The site considered here, on a DUF952 domain-containing protein from a Chloroflexota bacterium, poses a problem of mixed chemistry. Leucines and phenylalanines lie among glutamate, aspartate and arginine side chains, many of them on loops. A binder has to cover the nonpolar groups without stranding a charge or a backbone hydrogen-bonding group away from water. All structures and binding effects described here are inferred by computation, and none has been observed.

Target sequence: MFHITTDADWARAQAEGAYSASTRELTLAQVGFVHCAFEEQVAGVANSFFRGVAKLVVLRISIDKLNAEVRYEDLEGGNVLFPHVYGPLNLDAVVAVMALPRGRDGTFTFTVAATS

Starting design, a 74-residue minibinder: RRLEERRPEYADEIRAILGLSEDVEMTSIEEIRPERYRATLRDRRDGTTYTVVVQLLPDGRLRPLQLKIDPPPQ

Modelled complex:
């Protein structure tokens, strides 16, 4: 499971000991859950919701290590489920941190590298 | 029906939630599920578009669930 964020929000989470944003410009307290995505959904979310952001950070999250409940929900009725975490992301559930820079054509692409 | 009568209040509340000026005007709002709405707002100064999904709470306030920001067209 993956979460798209900014370097500022990730740095804040490391300083505070837990992640409490949700999505672009909205906090966990405002929304009630953290917006997450499956691997195949990451690029679409980045290109749809994070236009104008020069670079993004993608967190790889182990669902088994999360303290908060995960629900799979369809907010807009598109018959596509997205994972939502109903609480802060505990940092020990974050198993990888990846940069996702915007390419020259203004689009993001995302695949999990098998090895570095 | 009732949504059109509430549109000015919802526009004001959404601008307040998102910290947006009165130059950002709501261009549409639709109910996408019971008590859940998708609103589109446009900044008349530069054409920036905001698409927000909100949930109407039992006390009558709106809770933001999702926000999309599209930069102005080239």
């Amino acid at each position: 499971m993956f979460h798209i964020t900014t370097d500022a929000d990730w740095a804040r989470a490391q300083a505070e000991g837990a992640y409490s944003a949700s999505t672009r410009e909205l906090t966990l307290a405002q929304v009630g859950f953290v917006h997450c995505a499956f691997e195949e959904q990451v690029a679409g979310v980045a290109n749809s919701f994070f236009r104008g952001v020069a670079k993004l950070v993608v967190l790889r999250i182990s669902i088994d290590k999360l303290n908060a409940e995960v629900r799979y929900e369809d907010l807009e009725g598109g018959n596509v489920l997205f994972p939502h975490v109903y609480g802060p992301l505990n940092l020990d559930a974050v198993v990888a941190v990846m940069a996702l820079p915007r390419g020259r054509d203004g689009t993001f692409t995302f695949t999990v590298a098998a090895t570095s | 029906r009732r949504l059109e009568e509430r549109r000015p209040e919802y526009a004001d509340e959404i601008r307040a939630i998102l910290g947006l000026s009165e130059d950002v005007e709501m261009t549409s709002i639709e109910e996408i599920r019971p008590e859940r709405y998708r609103a589109t707002l446009r900044d008349r100064r530069d054409g920036t578009t905001y698409t927000v999904v909100v949930q109407l709470l039992p006390d009558g306030r709106l809770r933001p669930l999702q926000l999309k920001i599209d930069p102005p067209p080239q």

The binder meets the target with a β-sheet. Its fourth strand, from Arg63 to Ile69, runs past target Arg24, Glu25, Leu26, Gln30, His35, Ser48 and Phe49. From the other strands, binder Ile32, Arg33, Arg36, Arg38 and Val53 reach the target loop spanning Asp74 to Glu76. All mutations are in the binder, and each mutant is built from the running best, initially the starting design.

The mutant R36L, R63Y, K68S scores far below the start. It has no reliable pose, so only the old contacts can be read. Arg36 hydrogen-bonds to the backbone of target Leu75, which a leucine side chain cannot do. Arg63 rests against target Gln30, and Lys68 against target Ser48 and Phe49. Any of these could matter.

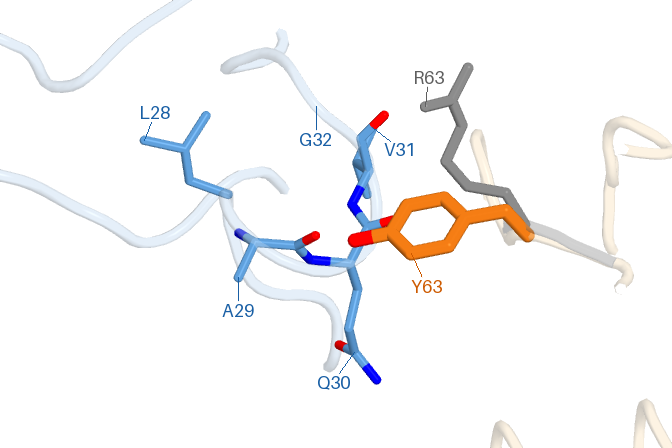
R63Y laid onto the earlier pose near target Gln30 and Val31, with the old side chain gray, the new one orange and target residues blue. Each close-up shows one of several predicted models, with close polar atoms joined by dashes; a bond that most other predictions lack is treated as absent in the text.

With I32M, R63S and L65F, predicted affinity is much lower, and the placement is again uncertain. In the start, Ile32 touches target Glu76, while Leu65 leans on target Leu75 and makes a backbone hydrogen bond to target His35. A rigid phenyl ring may fit poorly there, though the other mutations could be responsible.

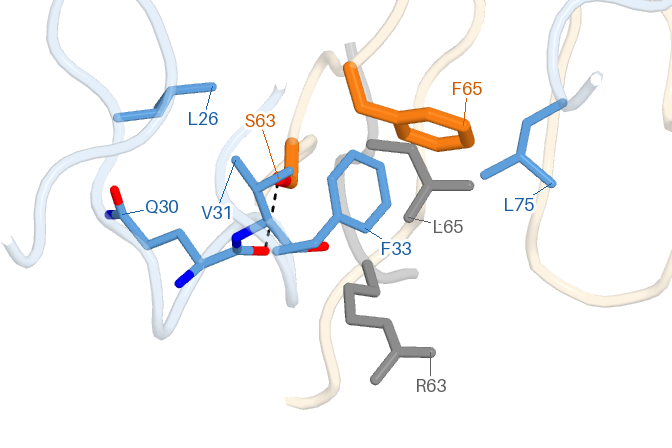
L65F and R63S, with target Gln30, Val31, Phe33 and Leu75.

The combination L65R, K68R, D70E underperforms in silico. Arg65 keeps the bond to target His35 and the contact with Leu75, adding target Phe33 and a hydrogen bond to the Val31 backbone. Arg68 retains target Phe49 but not Ser48, and Glu70 loses aspartate's faint contact with target Ser48 and Arg51. Placing a charge among nonpolar groups may cost more than the new bond returns.

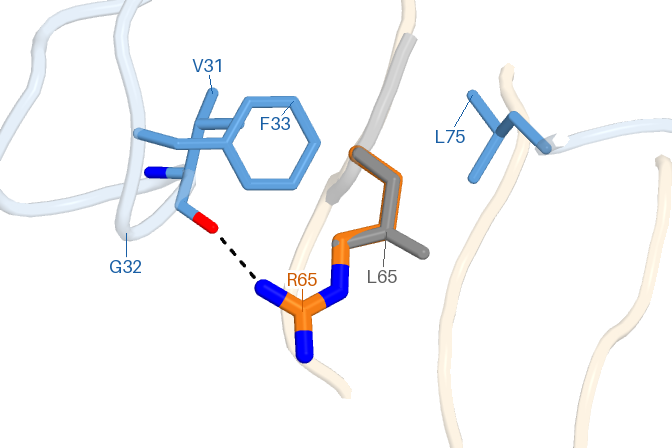
L65R, with target Val31, Phe33 and Leu75.

Together, I32Y, Q66N and K68A are computed to be favorable, and this mutant becomes the running best. Tyr32 still lies against target Glu76 and adds a hydrogen bond to the Leu75 backbone, which isoleucine's side chain cannot offer. Asn66, a methylene shorter than glutamine, keeps target His35 and Phe49 and gains a hydrogen bond to Glu76. Ala68 holds target Phe49 without lysine's charge. Binder Arg38 also gains a bond to the target Glu76 backbone. Better pairing with this loop is a plausible explanation, but the mutations share the credit.

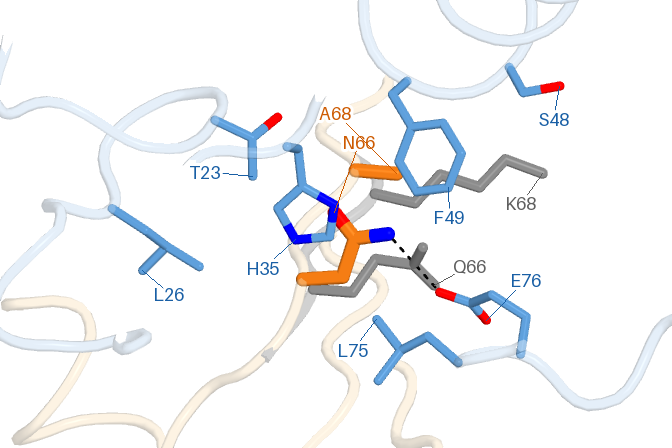
Q66N and K68A, with target His35, Ser48, Phe49 and Glu76.

P64G, L65Q and N66P make a mutant that scores far below the new running best. No dependable complex emerges. Glycine removes the ring that meets target Leu26 and Gln30, and glutamine makes position 65 polar. Proline at 66 lacks both a backbone NH and the amide that binds target Glu76, so the strand's shape and chemistry may both suffer.

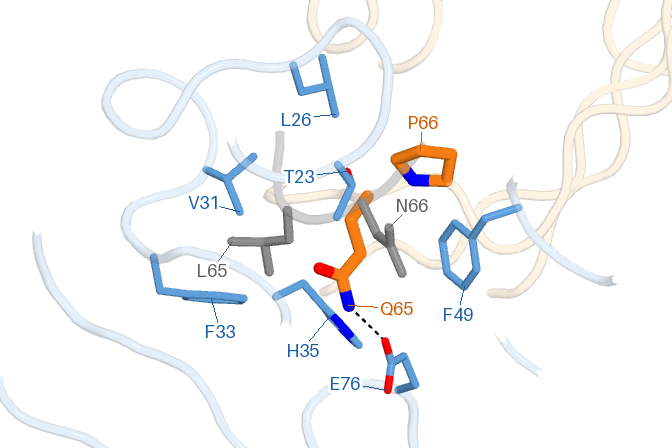
L65Q and N66P, with target Phe33, His35, Phe49 and Glu76.

Predicted affinity is higher with E31Q, R33H and E35R, which are carried forward. Positions 31 and 35 have no lasting target contact before or after. His33 gives up arginine's salt bridge and backbone hydrogen bond to target Asp74, and binder Arg38 loses its salt bridge to target Glu76. Meanwhile, binder Arg36 settles against target Leu75, and binder Asn66 against target Glu76. The contacts do not readily explain the gain, although removing two glutamates might ease repulsion from this acidic loop.

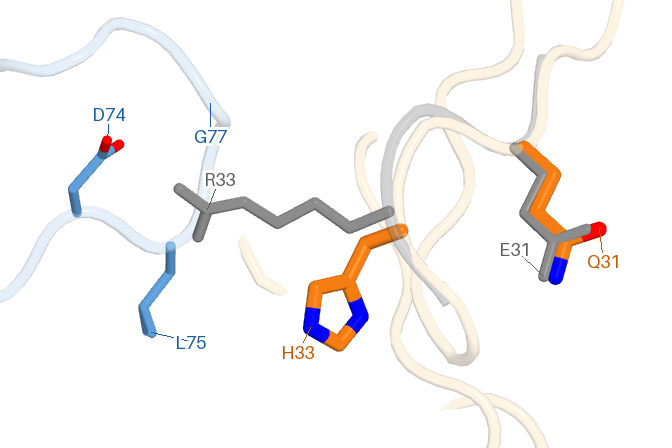
R33H and E31Q, with target Asp74, Leu75 and Gly77.

The set P64I, L67F, I69M is predicted to be very harmful. In the running best, Pro64 and Leu67 both touch target Leu26, and Ile69 lies along target Arg24. The mutant cannot be placed with any certainty. Its replacements are all nonpolar, which suggests that this strand needs particular shapes as well as hydrophobicity.

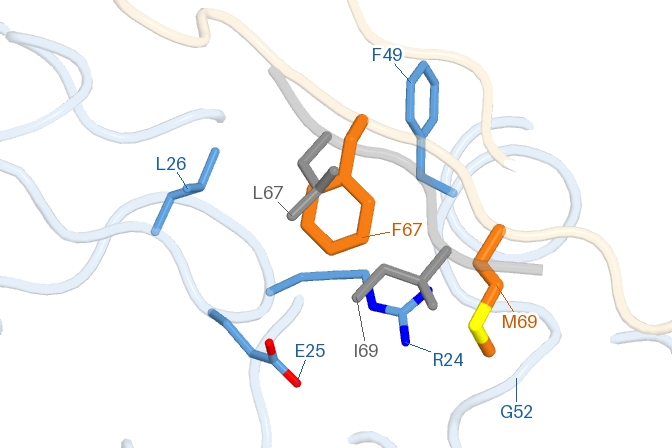
L67F and I69M, with target Arg24, Glu25, Leu26 and Phe49.

The mutant L18A, P64L, D70E underperforms badly in silico and has no trustworthy pose. Leu18, in the binder's helix, only grazes target Leu26, but alanine could loosen the binder's own fold. Pro64 is again replaced. Asp70 forms a salt bridge with target Arg51 in the running best, and glutamate preserves the charge while changing its reach.

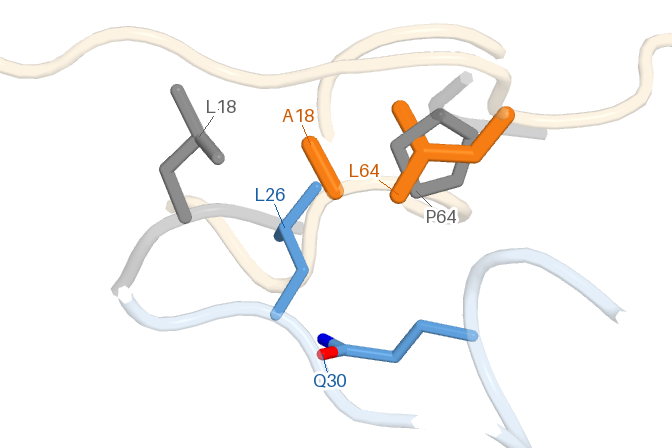
P64L and L18A, with target Leu26 and Gln30.

Combining P64L with I69M and D70K also gives much lower predicted affinity, with the binding geometry unresolved. Lys70 would present a positive charge to target Arg51, and methionine replaces a β-branched residue well suited to a strand. The recurring loss of Pro64 is suspicious, though it never occurs alone.

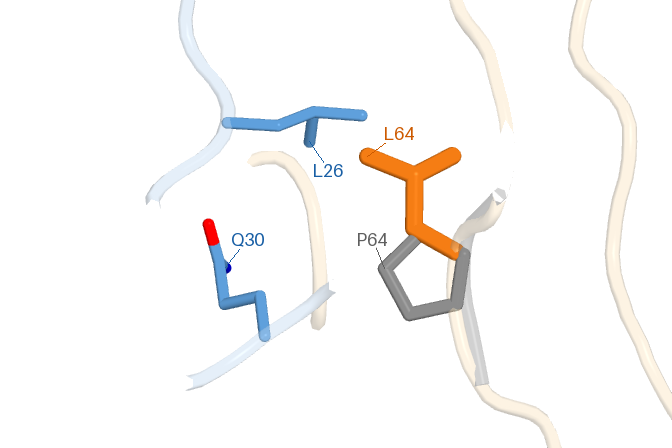
P64L laid onto the earlier pose, with target Leu26 and Gln30.

R36N, R38Q and L65M are computed to be strongly unfavorable as a group. Asn36 hydrogen-bonds to the target Leu75 backbone and touches Glu76, while Met65 keeps the bond to target His35 and reaches Phe33, Leu75 and Glu76. Gln38, however, loses arginine's bond to the target Glu76 backbone. Binder Tyr32 shifts its bond from target Leu75 to Glu76, and binder Asn66 leaves target His35. Removing two positive charges beside an acidic loop may outweigh the added contacts.

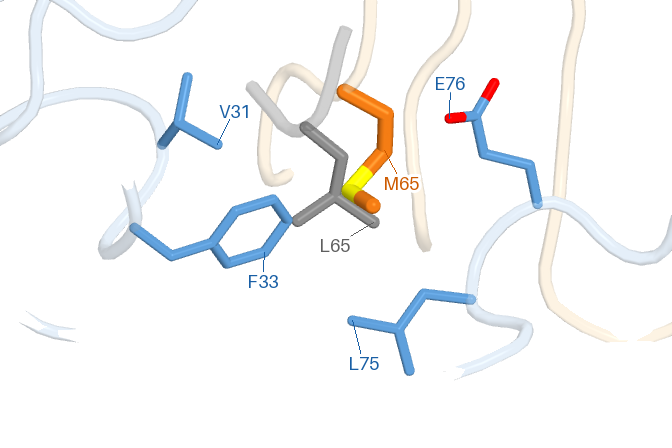
L65M, with target Val31, Phe33, Leu75 and Glu76.

The mutant E13S, V24A, T48Y outperforms the running best in silico and replaces it. These positions lie in the binder's helix, first strand and third strand, and none holds a target contact before or after. The visible difference is a new backbone hydrogen bond from binder Ile69 to target Arg24. A subtle adjustment of the fold might allow it, but the contacts do not reveal which mutation helps.

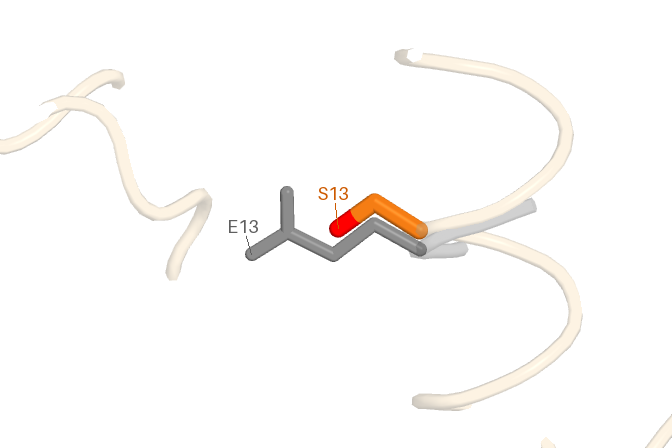
E13S, with no target residue close enough to be drawn.

With R38V, L65N and I69T, the design scores far below the running best and has no credible docking. Valine cannot reproduce the bond from Arg38 to the target Glu76 backbone. The bonds from binder Leu65 to target His35 and binder Ile69 to target Arg24 use main-chain atoms, but smaller, polar side chains may hold them in place less well.

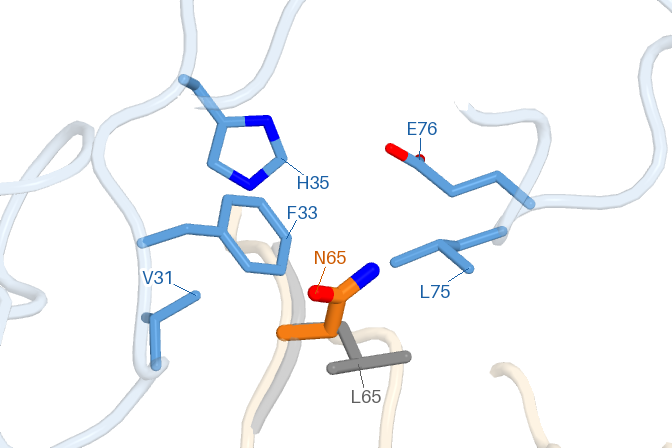
L65N laid onto the earlier pose, with target Phe33, His35 and Leu75.

Y32D, P64L and N66F bring a large drop in predicted affinity. Tyr32 spans target Leu75 to Gly77 in the running best, whereas aspartate would put a short, negative side chain near Glu76. Phe66 cannot make asparagine's hydrogen bond to that glutamate, and Pro64 is gone too. The pose is too uncertain to separate these effects.

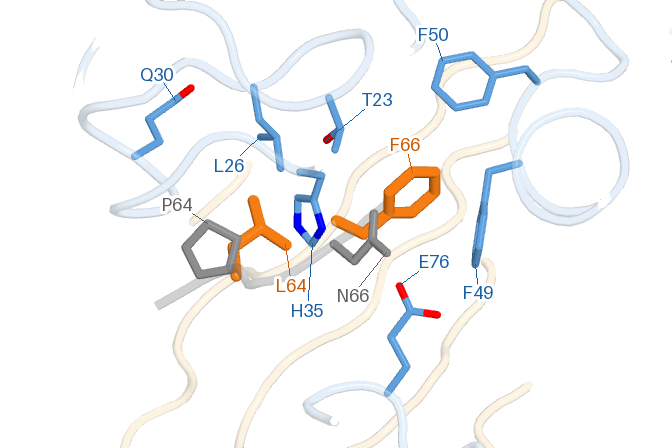
N66F and P64L, with target Leu26, Gln30, His35, Phe49 and Glu76.

The combination L65A, N66Q, A68M is predicted to be very harmful. Its local contacts look reasonable: Ala65 keeps the bond to target His35, Gln66 still hydrogen-bonds to target Glu76, and Met68 touches target Ser48 as well as Phe49. Elsewhere, binder Tyr32, Val53 and Leu67 lose touch with target Gly77, Glu76 and Arg24, respectively. Longer side chains at 66 and 68, with less bulk at 65, may seat the sheet differently.

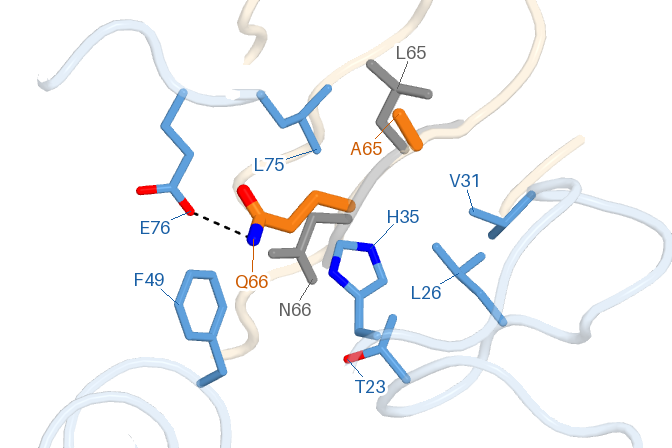
N66Q and L65A, with target His35, Phe49, Leu75 and Glu76.

The mutant N66D, I69D, P71Q underperforms by a wide margin in silico, leaving no clear pose. Aspartate resembles Asn66 in size but replaces a hydrogen-bond donor with a negative charge beside target Glu76. Asp69 could in principle pair with target Arg24, yet it sacrifices isoleucine's nonpolar surface and strand preference. Gln71 removes the proline that rests on target Gly52.

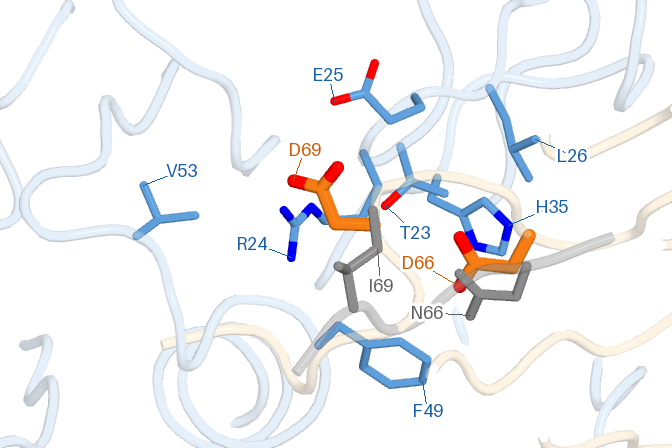
N66D and I69D laid onto the earlier pose, with target Arg24, His35 and Phe49.

For L18M, R63Q and N66T, predicted affinity is far lower. Met18 makes fuller contact with target Leu26, and Gln63 hydrogen-bonds to the target Val31 backbone, which arginine only brushes. Thr66 still touches target Glu76 but loses the hydrogen bond to it, along with target His35 and Phe49. Binder Val53 also parts from target Glu76. The losses at 66 are the likeliest cause, with the gains apparently unable to compensate.

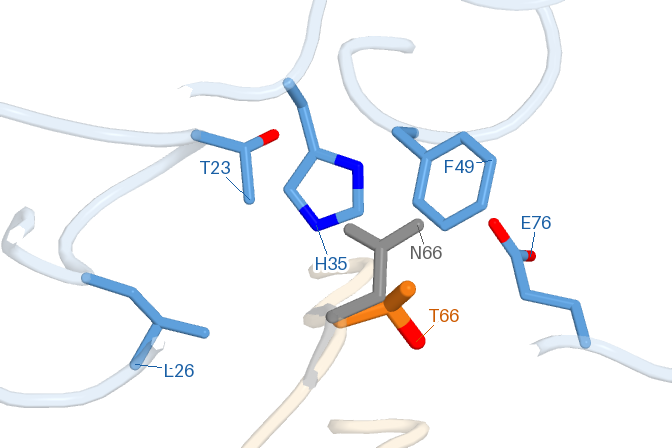
N66T, with target Leu26, His35, Phe49 and Glu76.

The overall best carries E13S, V24A, E31Q, I32Y, R33H, E35R, T48Y, Q66N and K68A. It scores far above the start, and its interface is predicted with confidence.

Final design: RRLEERRPEYADSIRAILGLSEDAEMTSIEQYHPRRYRATLRDRRDGYTYTVVVQLLPDGRLRPLNLAIDPPPQ

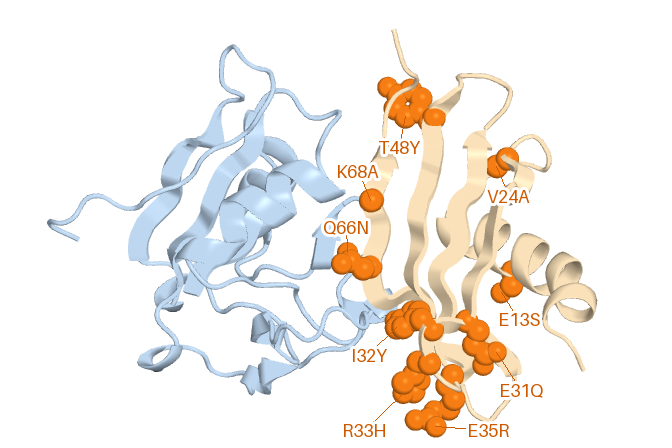
The whole final complex, with the target pale blue, the binder pale orange and side chains that differ from the start as orange spheres.

The predictions favor a binder whose fourth strand is held by backbone hydrogen bonds, from Leu65 to target His35 and from Ile69 to target Arg24. Along it, they favor proline at 64 against target Leu26 and Gln30, aliphatic side chains at 65, 67 and 69, and a small alanine at 68 beside target Phe49. Position 66 suits a short, neutral amide that touches target His35 and Phe49 while hydrogen-bonding to Glu76. At the far end, binder Asp70 pairs with target Arg51, and binder Pro71 covers target Gly52.

At the target's Leu75 to Gly77 loop, the favored binder residues are Tyr32 and Arg38 for hydrogen bonds to the backbone, with Arg36 and Val53 for packing. The salt bridges to target Asp74 and Glu76 appear dispensable.

The predictions argue against replacing Pro64, Leu65, Asn66 or Ile69, removing the arginines at 36 and 38, or adding negative charge near target Glu76. Because every mutant combines mutations, these preferences remain inferences from groups. Extra contacts alone do not ensure higher predicted affinity, and positions away from the interface are also worth varying.